Target: cytochrome c oxidase subunit 5A, mitochondrial, from Caenorhabditis elegans.

Target sequence (residues cited without a prefix): GHGDDIMEKWPADKFDNHFINYLNRPEIDGWEVRKALSELHDYDVIPDPKVVEAALRACRRVNDFALAVRFLEAIKIKCGAQKNRDTVYAYIVKQVEPVLKELGIDTPEQLGYGEPEFFVPEPEYWWEKKWYKDYGYDKHPNIQI

Starting antibody Fv (heavy chain H: and light chain L:, each numbered sequentially): VH: QVQLQESGPGLVKPSETLSLTCTVSGFSHRSFAIHWVRQAPGKGLEWLGVINYSGRKYYNTPFTSRLTISVDTSKNQFSLKLSSVTAADTAVYYCARLDTFDPNHWGQGTLVTVSS VL: EIVLTQSPDFQSVTPKEKVTITCRASQSVSYDLHWYQQKPDQSPKLLIKHADELESGIPSRFSGSGSGTDFTLTINSLEAEDAATYYCQQSLELPLTFGQGTKLEIK

The predicted pose of the binder on its target:
Amino acid sequence: GHGDDIMEKWPADKFDNHFINYLNRPEIDGWEVRKALSELHDYDVIPDPKVVEAALRACRRVNDFALAVRFLEAIKIKCGAQKNRDTVYAYIVKQVEPVLKELGIDTPEQLGYGEPEFFVPEPEYWWEKKWYKDYGYDKHPNIQI
Amino acid sequence: QVQLQESGPGLVKPSETLSLTCTVSGFSHRSFAIHWVRQAPGKGLEWLGVINYSGRKYYNTPFTSRLTISVDTSKNQFSLKLSSVTAADTAVYYCARLDTFDPNHWGQGTLVTVSS
Amino acid sequence: EIVLTQSPDFQSVTPKEKVTITCRASQSVSYDLHWYQQKPDQSPKLLIKHADELESGIPSRFSGSGSGTDFTLTINSLEAEDAATYYCQQSLELPLTFGQGTKLEIK
């Protein structure tokens, strides 16, 4: 066991390329995309827009629209743990907006998930429990991927 | 831990189909891909293709017309078939995990000789 | 496809000396370059991953360096058991490709 500190050991471009190259595999499947995104979220980092682009393209390649929306929401939530949430999240969305249009992916805001409301959470995946609980997001409704 | 083991016949006649199986054990999830690599006697390593647990695959260009890679998830078995073999296909065949997100593992390899 | 060219093709080396093997890629592979050791009748064994990260269980006399197109495997103090053929392999894009190999022998 290790790889637990590659965010600290590796230069930023090496870290980003590690995820980008995996996500860009033409044969990647939904299980592998979920694995990569789960590992990315385990690091205390807001992904660079190029990493976000690769993730969105992978979600489209596996035809998992819900995963793409959840990924964007997770980034927004992660930005919300930072003092400059609105600025950082807006920047990321702006940088990947052409990709979102190209791929036909609506943002959480366009789908009505932008703000919490009276939803009943029903987490089905380990990642929902782990990182949702860590940030207190377990009160968000059933967000399916 | 993950274990990989290749099996199949050691001798195949020219023009026939080479068939190999890779049996995988010791993994706990389905985010898993198997690569096939071969090595002719005294030569270097040649990548043939990859398949993930869901059956998505990619073949190296020279083999697209002759190679079939498949998976039987009920048996955790990955299969390789190479049709119309010649002496040039004589090699040790490996299945391996070469995924950059997972620990590297190679099977022990199995020699296939193509001879009359 | 990305061609990897190793140098030298073979080398005969005295024990305890330093050995350097190079791998040059035909185009940038970023940090996605890995080094394997293969002894006769054995499967390749991973030594170095992601250009410079030592694989668990591999002796610290092995190290890797480089990024982009030029990579180096170093064996700092050669042991008799290090006699083997060494391969670099890129994982940036499919098809995955390997260098032609470098055979090390012990004098």

All structures and changes in binding here are computed, not measured.

## Design 1

H:Y53W + L:D32N + L:L92K is made on the starting sequence. H:Y53 grazes target D29, L:D32 hydrogen-bonds to N21, and L:L92 just reaches N21. If these substitutions are introduced, binding is predicted to improve, and this becomes the parent sequence.

L:N32 hydrogen-bonds to N17 while resting against N21. H:W53 has no stable contact, and L:K92 remains peripheral. A neutral amide may suit the two target asparagines better than a carboxylate, though its contribution is not isolated.

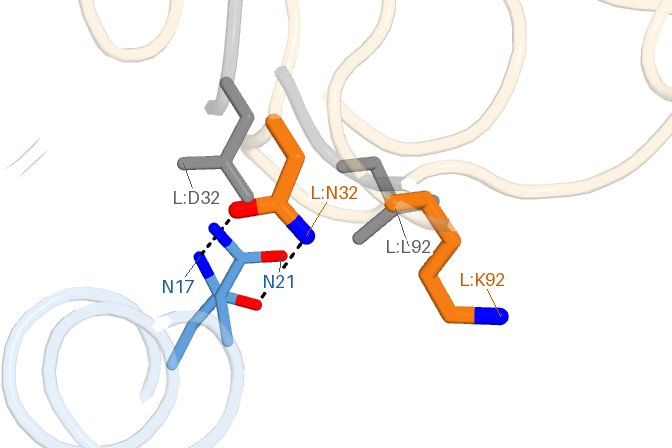
L:D32N and L:L92K near N17 and N21, with old side chains gray, new ones orange and target residues blue. Dashes in these pictures mark polar contacts in a single prediction; the description keeps to bonds found in a majority of the models.

## Design 2

In H:F32I + H:A33G + L:Y31F, the two heavy-chain residues being replaced only brush the target around E32. L:Y31 lies against D13 and K14 and hydrogen-bonds to D13. The combination is expected to weaken binding, so the parent sequence stays.

L:F31 keeps the packing but lacks the hydroxyl that bonds to D13, a plausible cost. H:I32 and H:G33 make no lasting contact. H:R30 gains packing with W31, while H:N52 loses it with D29 and H:D99 with Y22.

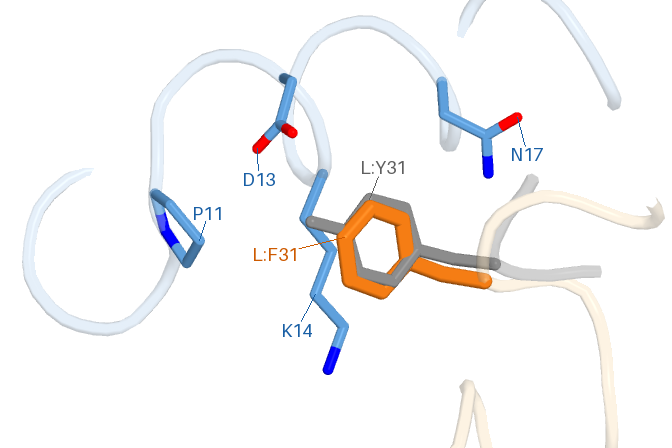
L:Y31F beside target D13, K14 and N17.

## Design 3

H:D99Y + H:F101Y + L:N32Y + L:S91Y introduces four tyrosines. H:D99 touches Y22 near E32, and H:F101 nestles among H18, F19, Y22, A36 and E39. L:N32 engages N17 and N21, and L:S91 skims N21. The variant's predicted grip is far looser than before, and it is dropped.

No reliable bound arrangement emerges. Enlarging so many side chains facing the target's helices may overcrowd the interface.

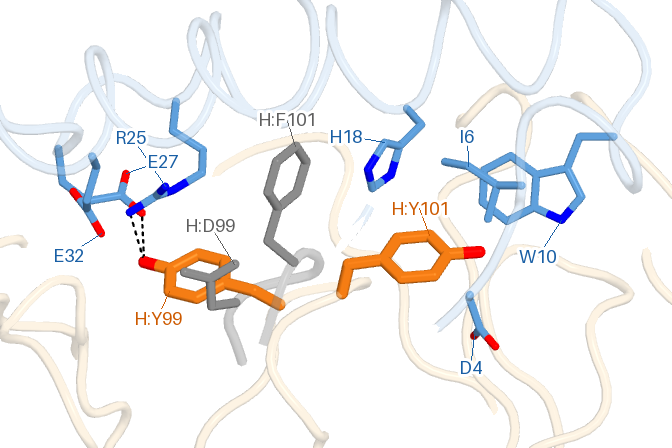
H:F101Y and H:D99Y, with target residues including W10, H18, R25 and E32.

## Design 4

H:Y58W + L:S91H + L:K92H replaces a tyrosine that bonds to the P26 backbone and leans on P26 and E27, plus two residues at the edge of N21. The computed effect on binding is strongly negative, and the parent sequence is kept.

The antibody's placement is uncertain. Tryptophan cannot reproduce the tyrosine hydroxyl's geometry, and the histidines may fit poorly near N21.

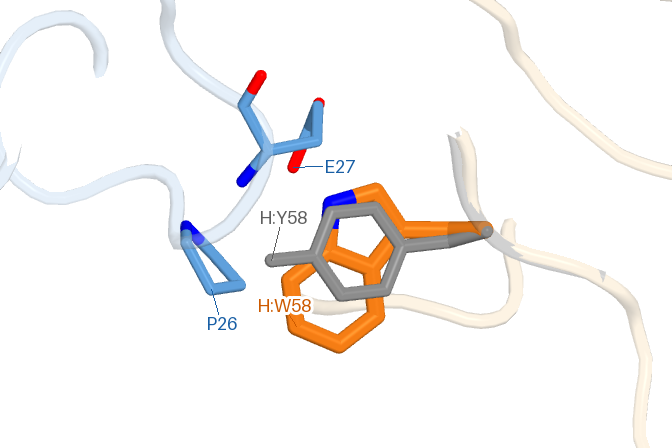
H:Y58W near target P26 and E27, with the parent overlaid on the new pose.

## Design 5

The substitutions are H:S31R + H:F32Y + H:N52H + L:Y31E. H:S31 touches W31, H:F32 grazes E32, H:N52 bonds to E32 and the E27 backbone, and L:Y31 bonds to D13. With these applied, modelled binding is greatly reduced, and none is retained.

The new contacts cannot be assigned with confidence. Glutamate could repel D13, while histidine may disrupt the hydrogen bonds made by the compact asparagine.

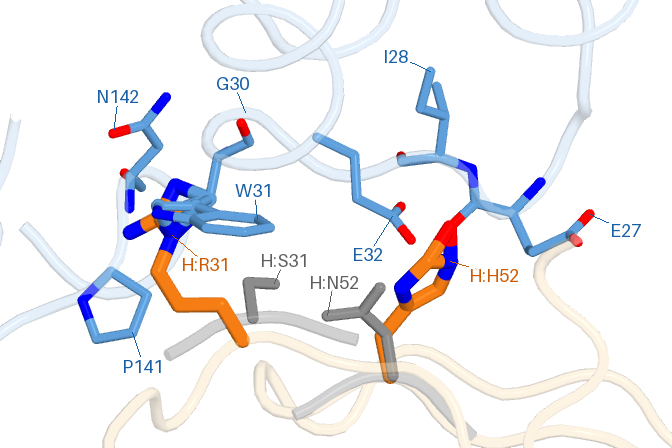
H:N52H and H:S31R near target E27, W31 and E32, with the parent overlaid on the new pose.

## Design 6

H:H29L + H:F32I + L:S30E + L:L96F changes one clear contact, the hydrogen bond from L:S30 to N17. H:F32 scarcely reaches E32, and the other two have no regular partner on the target. For this set, predicted binding suffers badly, and the parent sequence stands.

The complex is poorly defined. Glutamate may be too long to replace serine at N17, but altered loop support could also be responsible.

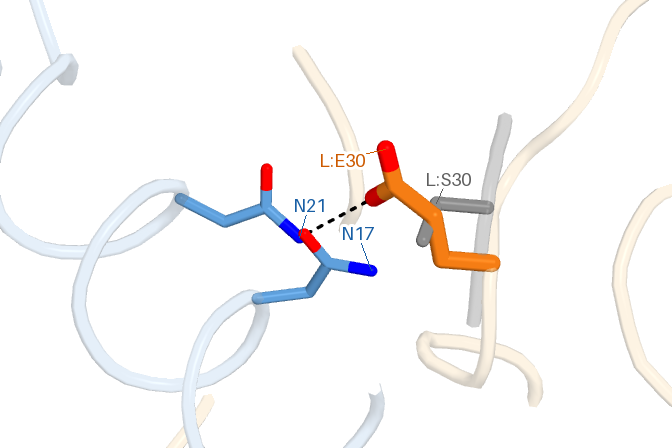
L:S30E with target N17 and N21.

## Design 7

H:Y58V + L:S30L + L:D52E alters three polar contacts: H:Y58 to the P26 backbone, L:S30 to N17, and the L:D52 salt bridge to K14. If these are introduced, binding is predicted to weaken sharply. The design is set aside.

There is no dependable pose to inspect. Valine and leucine side chains cannot hydrogen-bond, and glutamate moves the charge outward, so several attachments may loosen together.

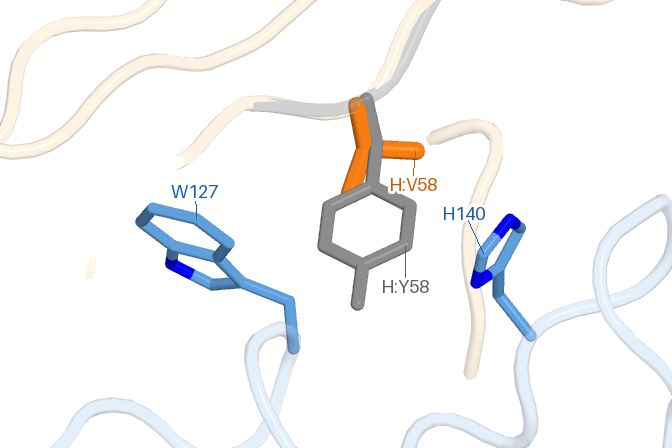
H:Y58V with target W127 and H140, the parent superposed on the new pose.

## Design 8

H:A33Y + H:R56E + H:F101S + L:N32T spans the site. H:A33 skims R25, E27 and E32, while H:R56 holds the P26 backbone and lies along E27. H:F101 sits between the helices, and L:N32 bonds to N17. The set is expected to weaken binding greatly and is not kept.

Docking is unresolved. Likely costs are a negative charge facing the acidic E27–D29 loop and the loss of the phenylalanine's broad packing.

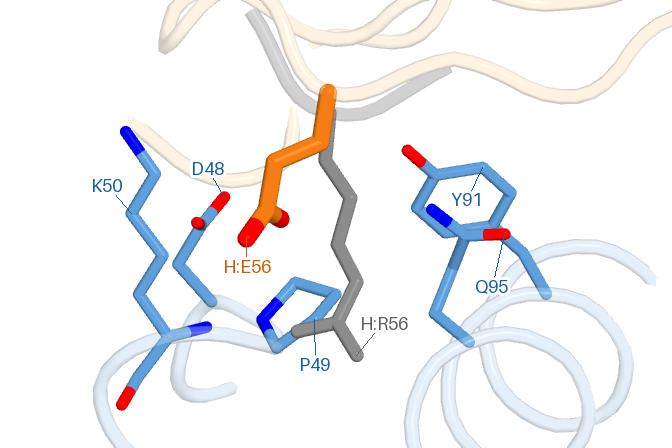
H:R56E with target D48, K50 and Y91, the parent superposed on the new pose.

## Design 9

In H:A33G + H:N104D + L:E53T + L:L96W, the main contact residue is L:E53, which touches W10 but sits near the like-charged D4. H:A33 is marginal, and H:N104 and L:L96 have no persistent contact. The variant's modelled grip is tighter than before, and it becomes the parent sequence.

L:T53 lies against I6 and W10 and hydrogen-bonds to W10 and K14. The other new residues contact little or nothing, though H:S31 gains a bond to the W31 backbone and H:F101 reaches K35. Trading repulsion for hydrogen bonds is a likely benefit, but the other substitutions may help indirectly.

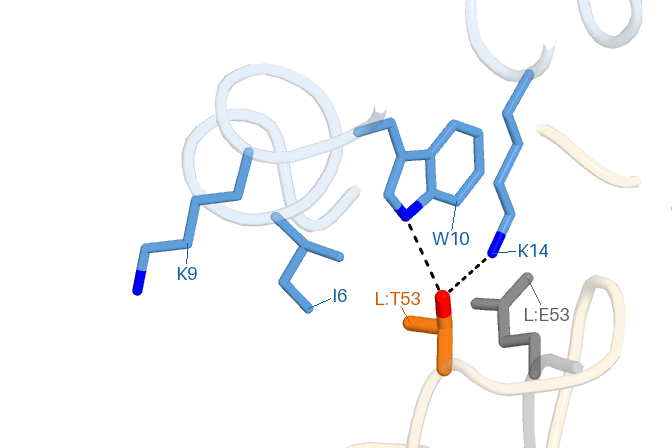
L:E53T among target I6, K9, W10 and K14.

## Design 10

H:F32I + L:S30E + L:Y31N replaces a faint contact with E32 and two neighbouring light-chain residues that bond to N17 and D13. The predicted effect on binding is strongly negative, so the parent sequence is unchanged.

No convincing complex forms in the model. Losing the tyrosine ring and adding an acid next door may release CDR-L1 from the helix carrying D13 and N17.

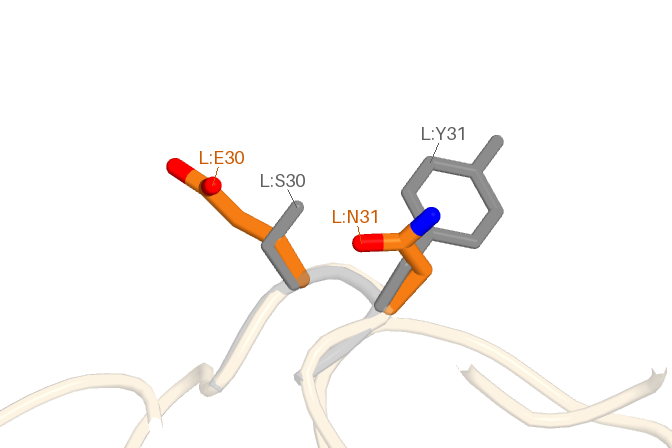
L:Y31N and L:S30E, with the parent overlaid on the new pose and no target residue near enough to draw.

## Design 11

Next is H:H29T + H:R56L + H:D102N. H:H29 brushes K35, H:R56 bonds to the backbone of P26, E27 and I28, and H:D102 forms a salt bridge with K35. With these applied, binding is predicted to be much reduced, and the design is discarded.

The binding geometry is unclear. Leucine lacks arginine's hydrogen-bond donors and asparagine lacks aspartate's charge, which probably weakens two separate attachments.

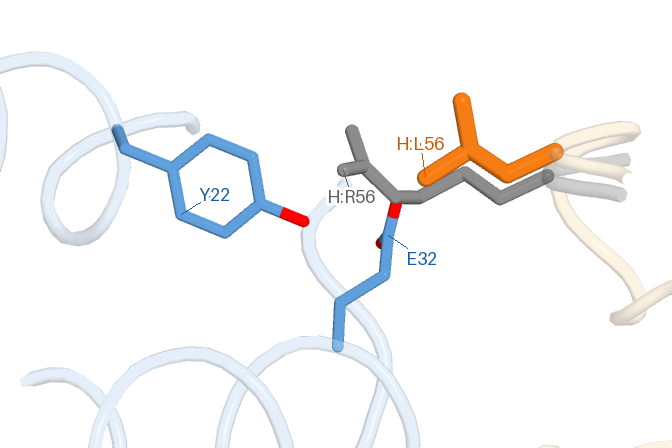
H:R56L with target Y22 and E32, the parent superposed on the new pose.

## Design 12

H:F32R + H:F101S + L:S30N changes a residue bordering E32, the ring lodged between the helices, and the serine bonded to N17. Here computed binding suffers severely, and nothing carries forward.

The model offers no trustworthy contacts. As in design 8, serine would leave the phenylalanine's space largely empty, although neither design tests that substitution alone.

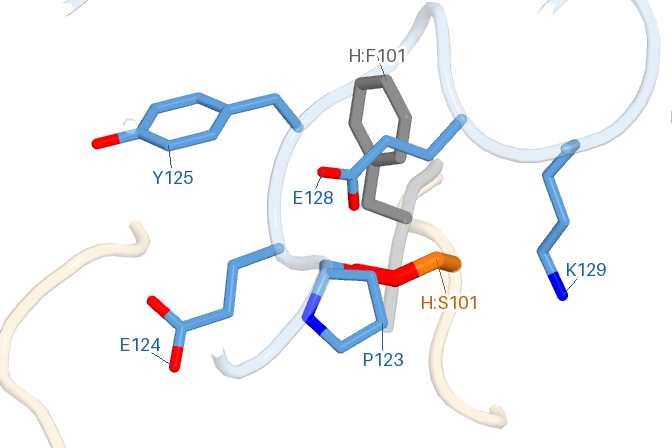
H:F101S with target P123, E124 and Y125, the parent superposed on the new pose.

## Design 13

H:D99H + H:D102E + L:Y31N replaces both aspartates that pair with K35. H:D99 also bonds to Y22, and L:Y31 engages D13 and K14. If these are introduced, binding is expected to weaken markedly. The parent sequence remains.

The antibody has no well-defined position. Reshaping CDR-H3 near K35 may contribute, as may the loss of the light-chain tyrosine, shared with design 10.

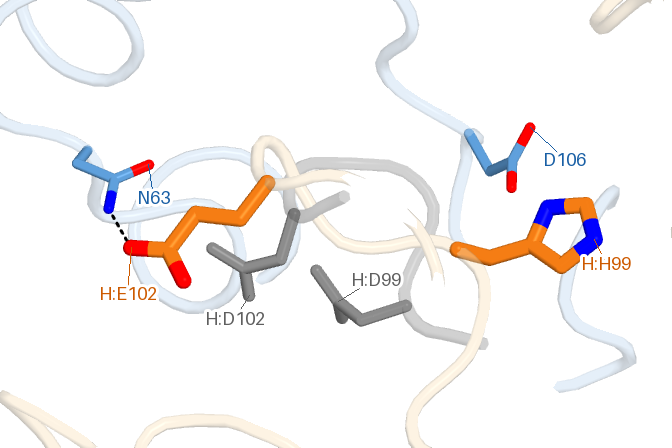
H:D99H and H:D102E with target N63 and D106, the parent superposed on the new pose.

## Design 14

In H:R56M + H:F101H + L:H50L, the outgoing arginine holds the P26–I28 backbone and the phenylalanine spans the helices. L:H50 touches W10 and H18, and its backbone bonds to K14. The set is expected to weaken binding greatly and is rejected.

The pose is too uncertain to read. Methionine cannot replace arginine's hydrogen bonds, and histidine may be too polar beside F19 and A36.

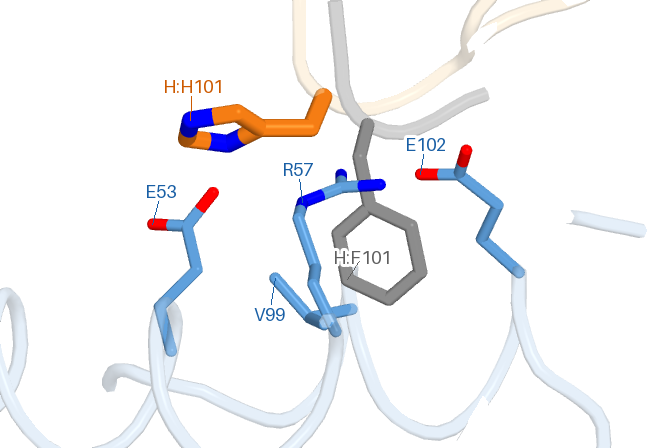
H:F101H with target E53, R57, V99 and E102, the parent superposed on the new pose.

## Design 15

H:W53Y + H:P103F + L:W96L restores two starting residues and replaces a CDR-H3 proline. Only H:W53 reaches the target, lightly, at D29. The variant's predicted grip is looser than before, so the parent sequence is retained.

Contacts at the substituted positions are unchanged and do not explain the result. Elsewhere H:F101 loses K35, H:R56 shifts its packing from E27 to I28, and new hydrogen bonds link H:S31 to Y125 and the H:S54 backbone to D29. An indirect change in loop shape is plausible.

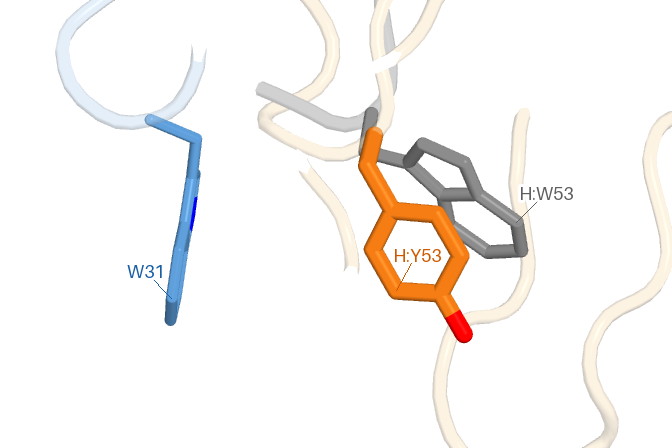
H:W53Y beside target W31.

## Design 16

The set is H:W53Y + H:D99S + H:T100V. H:W53 grazes D29, H:D99 engages Y22 and K35 close to the like-charged E32, and H:T100 skims H18 and Y22. The modelled effect on binding is negative, and the set is dropped.

H:Y53 now rests on W31 and H:V100 on H18 and Y22, while H:S99 loses steady contact. H:F101 exchanges H18 for M7, and H:S31 moves its packing from W31 to E32. The added packing may come at the expense of better-placed contacts.

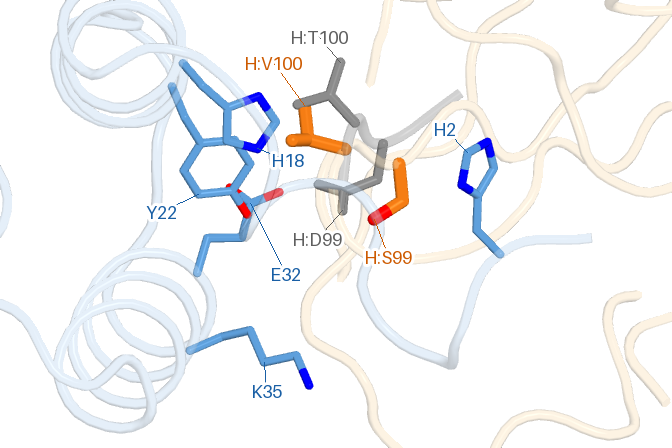
H:T100V and H:D99S near target H18, Y22, E32 and K35.

## Design 17

H:N52K + H:K57N + H:T100F replaces the asparagine bonded to E32 and the E27 backbone. H:K57 just reaches E27, and H:T100 borders H18 and Y22. With these applied, predicted binding is reduced, and the parent sequence stays.

H:K52 forms salt bridges with E27 and E32 but approaches the positive R25. H:F100 lies against H18, Y22 and R25, H:N57 stays marginal, H:S54 loses its bond to D29, and H:R56 its packing with E27. The new charge pairs may not compensate for disturbing the existing hydrogen bonds.

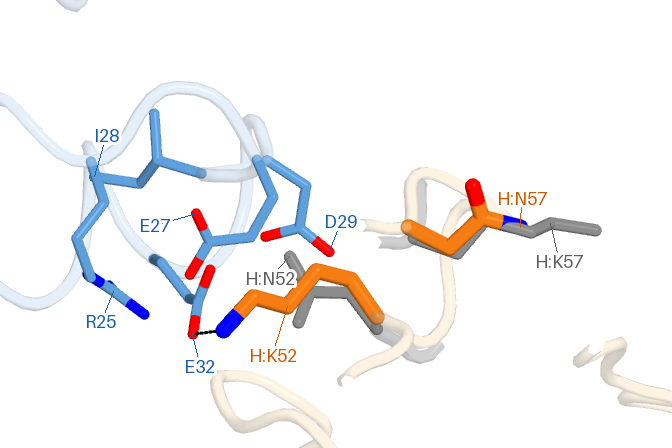
H:N52K and H:K57N near target R25, E27, D29 and E32.

## Design 18

In H:S54F + H:D99Q + L:K92R, the serine bonds to D29, the aspartate engages Y22 and K35 beside E32, and the lysine brushes N21. For this combination, computed binding improves slightly, making it the parent sequence.

H:F54 rests on D29 without the hydrogen bond, and H:Q99 only grazes Y22. L:R92 bonds to N17, which L:Y31 now also touches. Relief of repulsion near E32 and fuller engagement of N17 may narrowly outweigh the lost polar contacts.

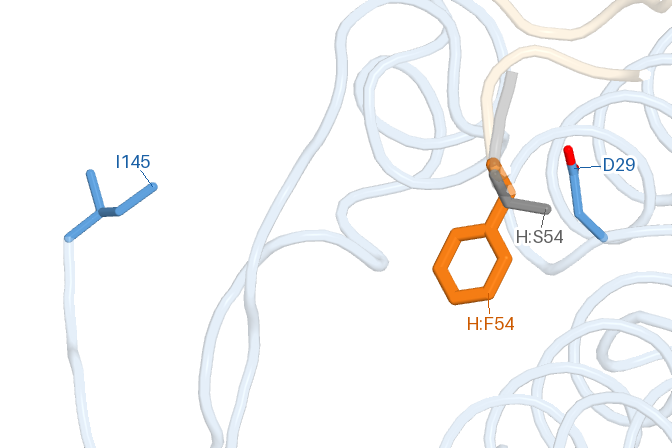
H:S54F with target D29 and I145.

## Design 19

H:N52K + H:R56Y + L:Y31D changes three hydrogen-bonding residues: H:N52 at E27, D29 and E32, H:R56 at P26, and L:Y31 at D13. If these are introduced, binding is predicted to weaken sharply, and they are not adopted.

No credible pose results. The heavy-chain substitutions probably disturb recognition of the acidic loop, while aspartate would face the like-charged D13.

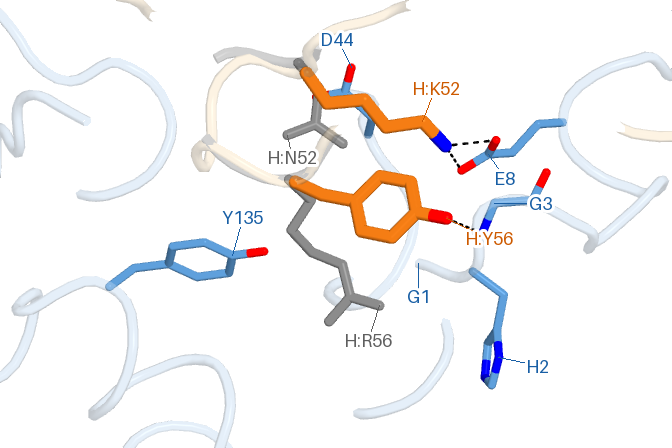
H:R56Y and H:N52K with target H2, E8, D44 and Y135, the parent superposed on the new pose.

## Final sequence and target preferences

Design 18 is the best overall, with a confidently modelled interface and far better predicted binding than the start. It carries H:A33G + H:Y53W + H:S54F + H:D99Q + H:N104D + L:D32N + L:E53T + L:L92R + L:L96W.

Final sequence: VH: QVQLQESGPGLVKPSETLSLTCTVSGFSHRSFGIHWVRQAPGKGLEWLGVINWFGRKYYNTPFTSRLTISVDTSKNQFSLKLSSVTAADTAVYYCARLQTFDPDHWGQGTLVTVSS VL: EIVLTQSPDFQSVTPKEKVTITCRASQSVSYNLHWYQQKPDQSPKLLIKHADTLESGIPSRFSGSGSGTDFTLTINSLEAEDAATYYCQQSRELPWTFGQGTKLEIK

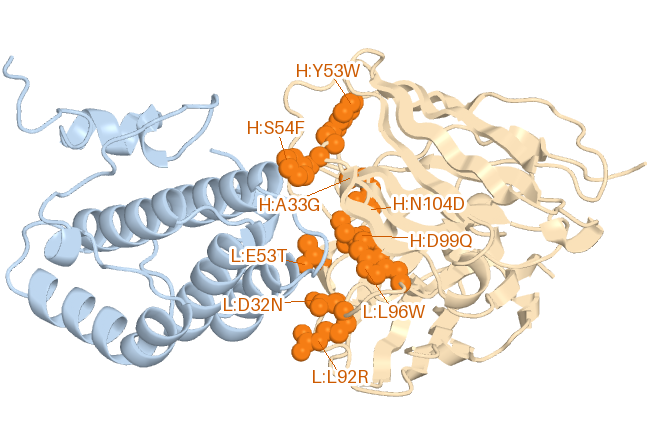
The final complex, with the target pale blue, the binder pale orange and side chains that differ from the start as orange spheres.

Because substitutions always come in groups, preferences at single positions are inferences. On the heavy chain, the predictions favor phenylalanine at H:101, against H18, F19, Y22, K35, A36 and E39. They favor hydrogen-bond donors facing the P26–D29 loop, namely compact H:N52 and long H:R56, with H:Y58 kept nearby. H:R30, H:S31 and H:W53 cover W31. Neutral glutamine is tolerated at H:99, so that position's salt bridge appears dispensable.

On the light chain, they favor both ring and hydroxyl at L:Y31 for D13 and K14, and donors around N17 from L:S30, L:N32 and L:R92. The W10 and K14 patch is served by the L:H50 ring, acidic L:D52 and small, neutral L:T53.

The predictions disfavor sets that replace H:F101, H:N52, H:R56 or L:Y31, add acids facing D13, N17 or E27, or put bulky rings at L:91. Extra packing or salt bridges are no assurance of better predicted binding when established contacts are displaced.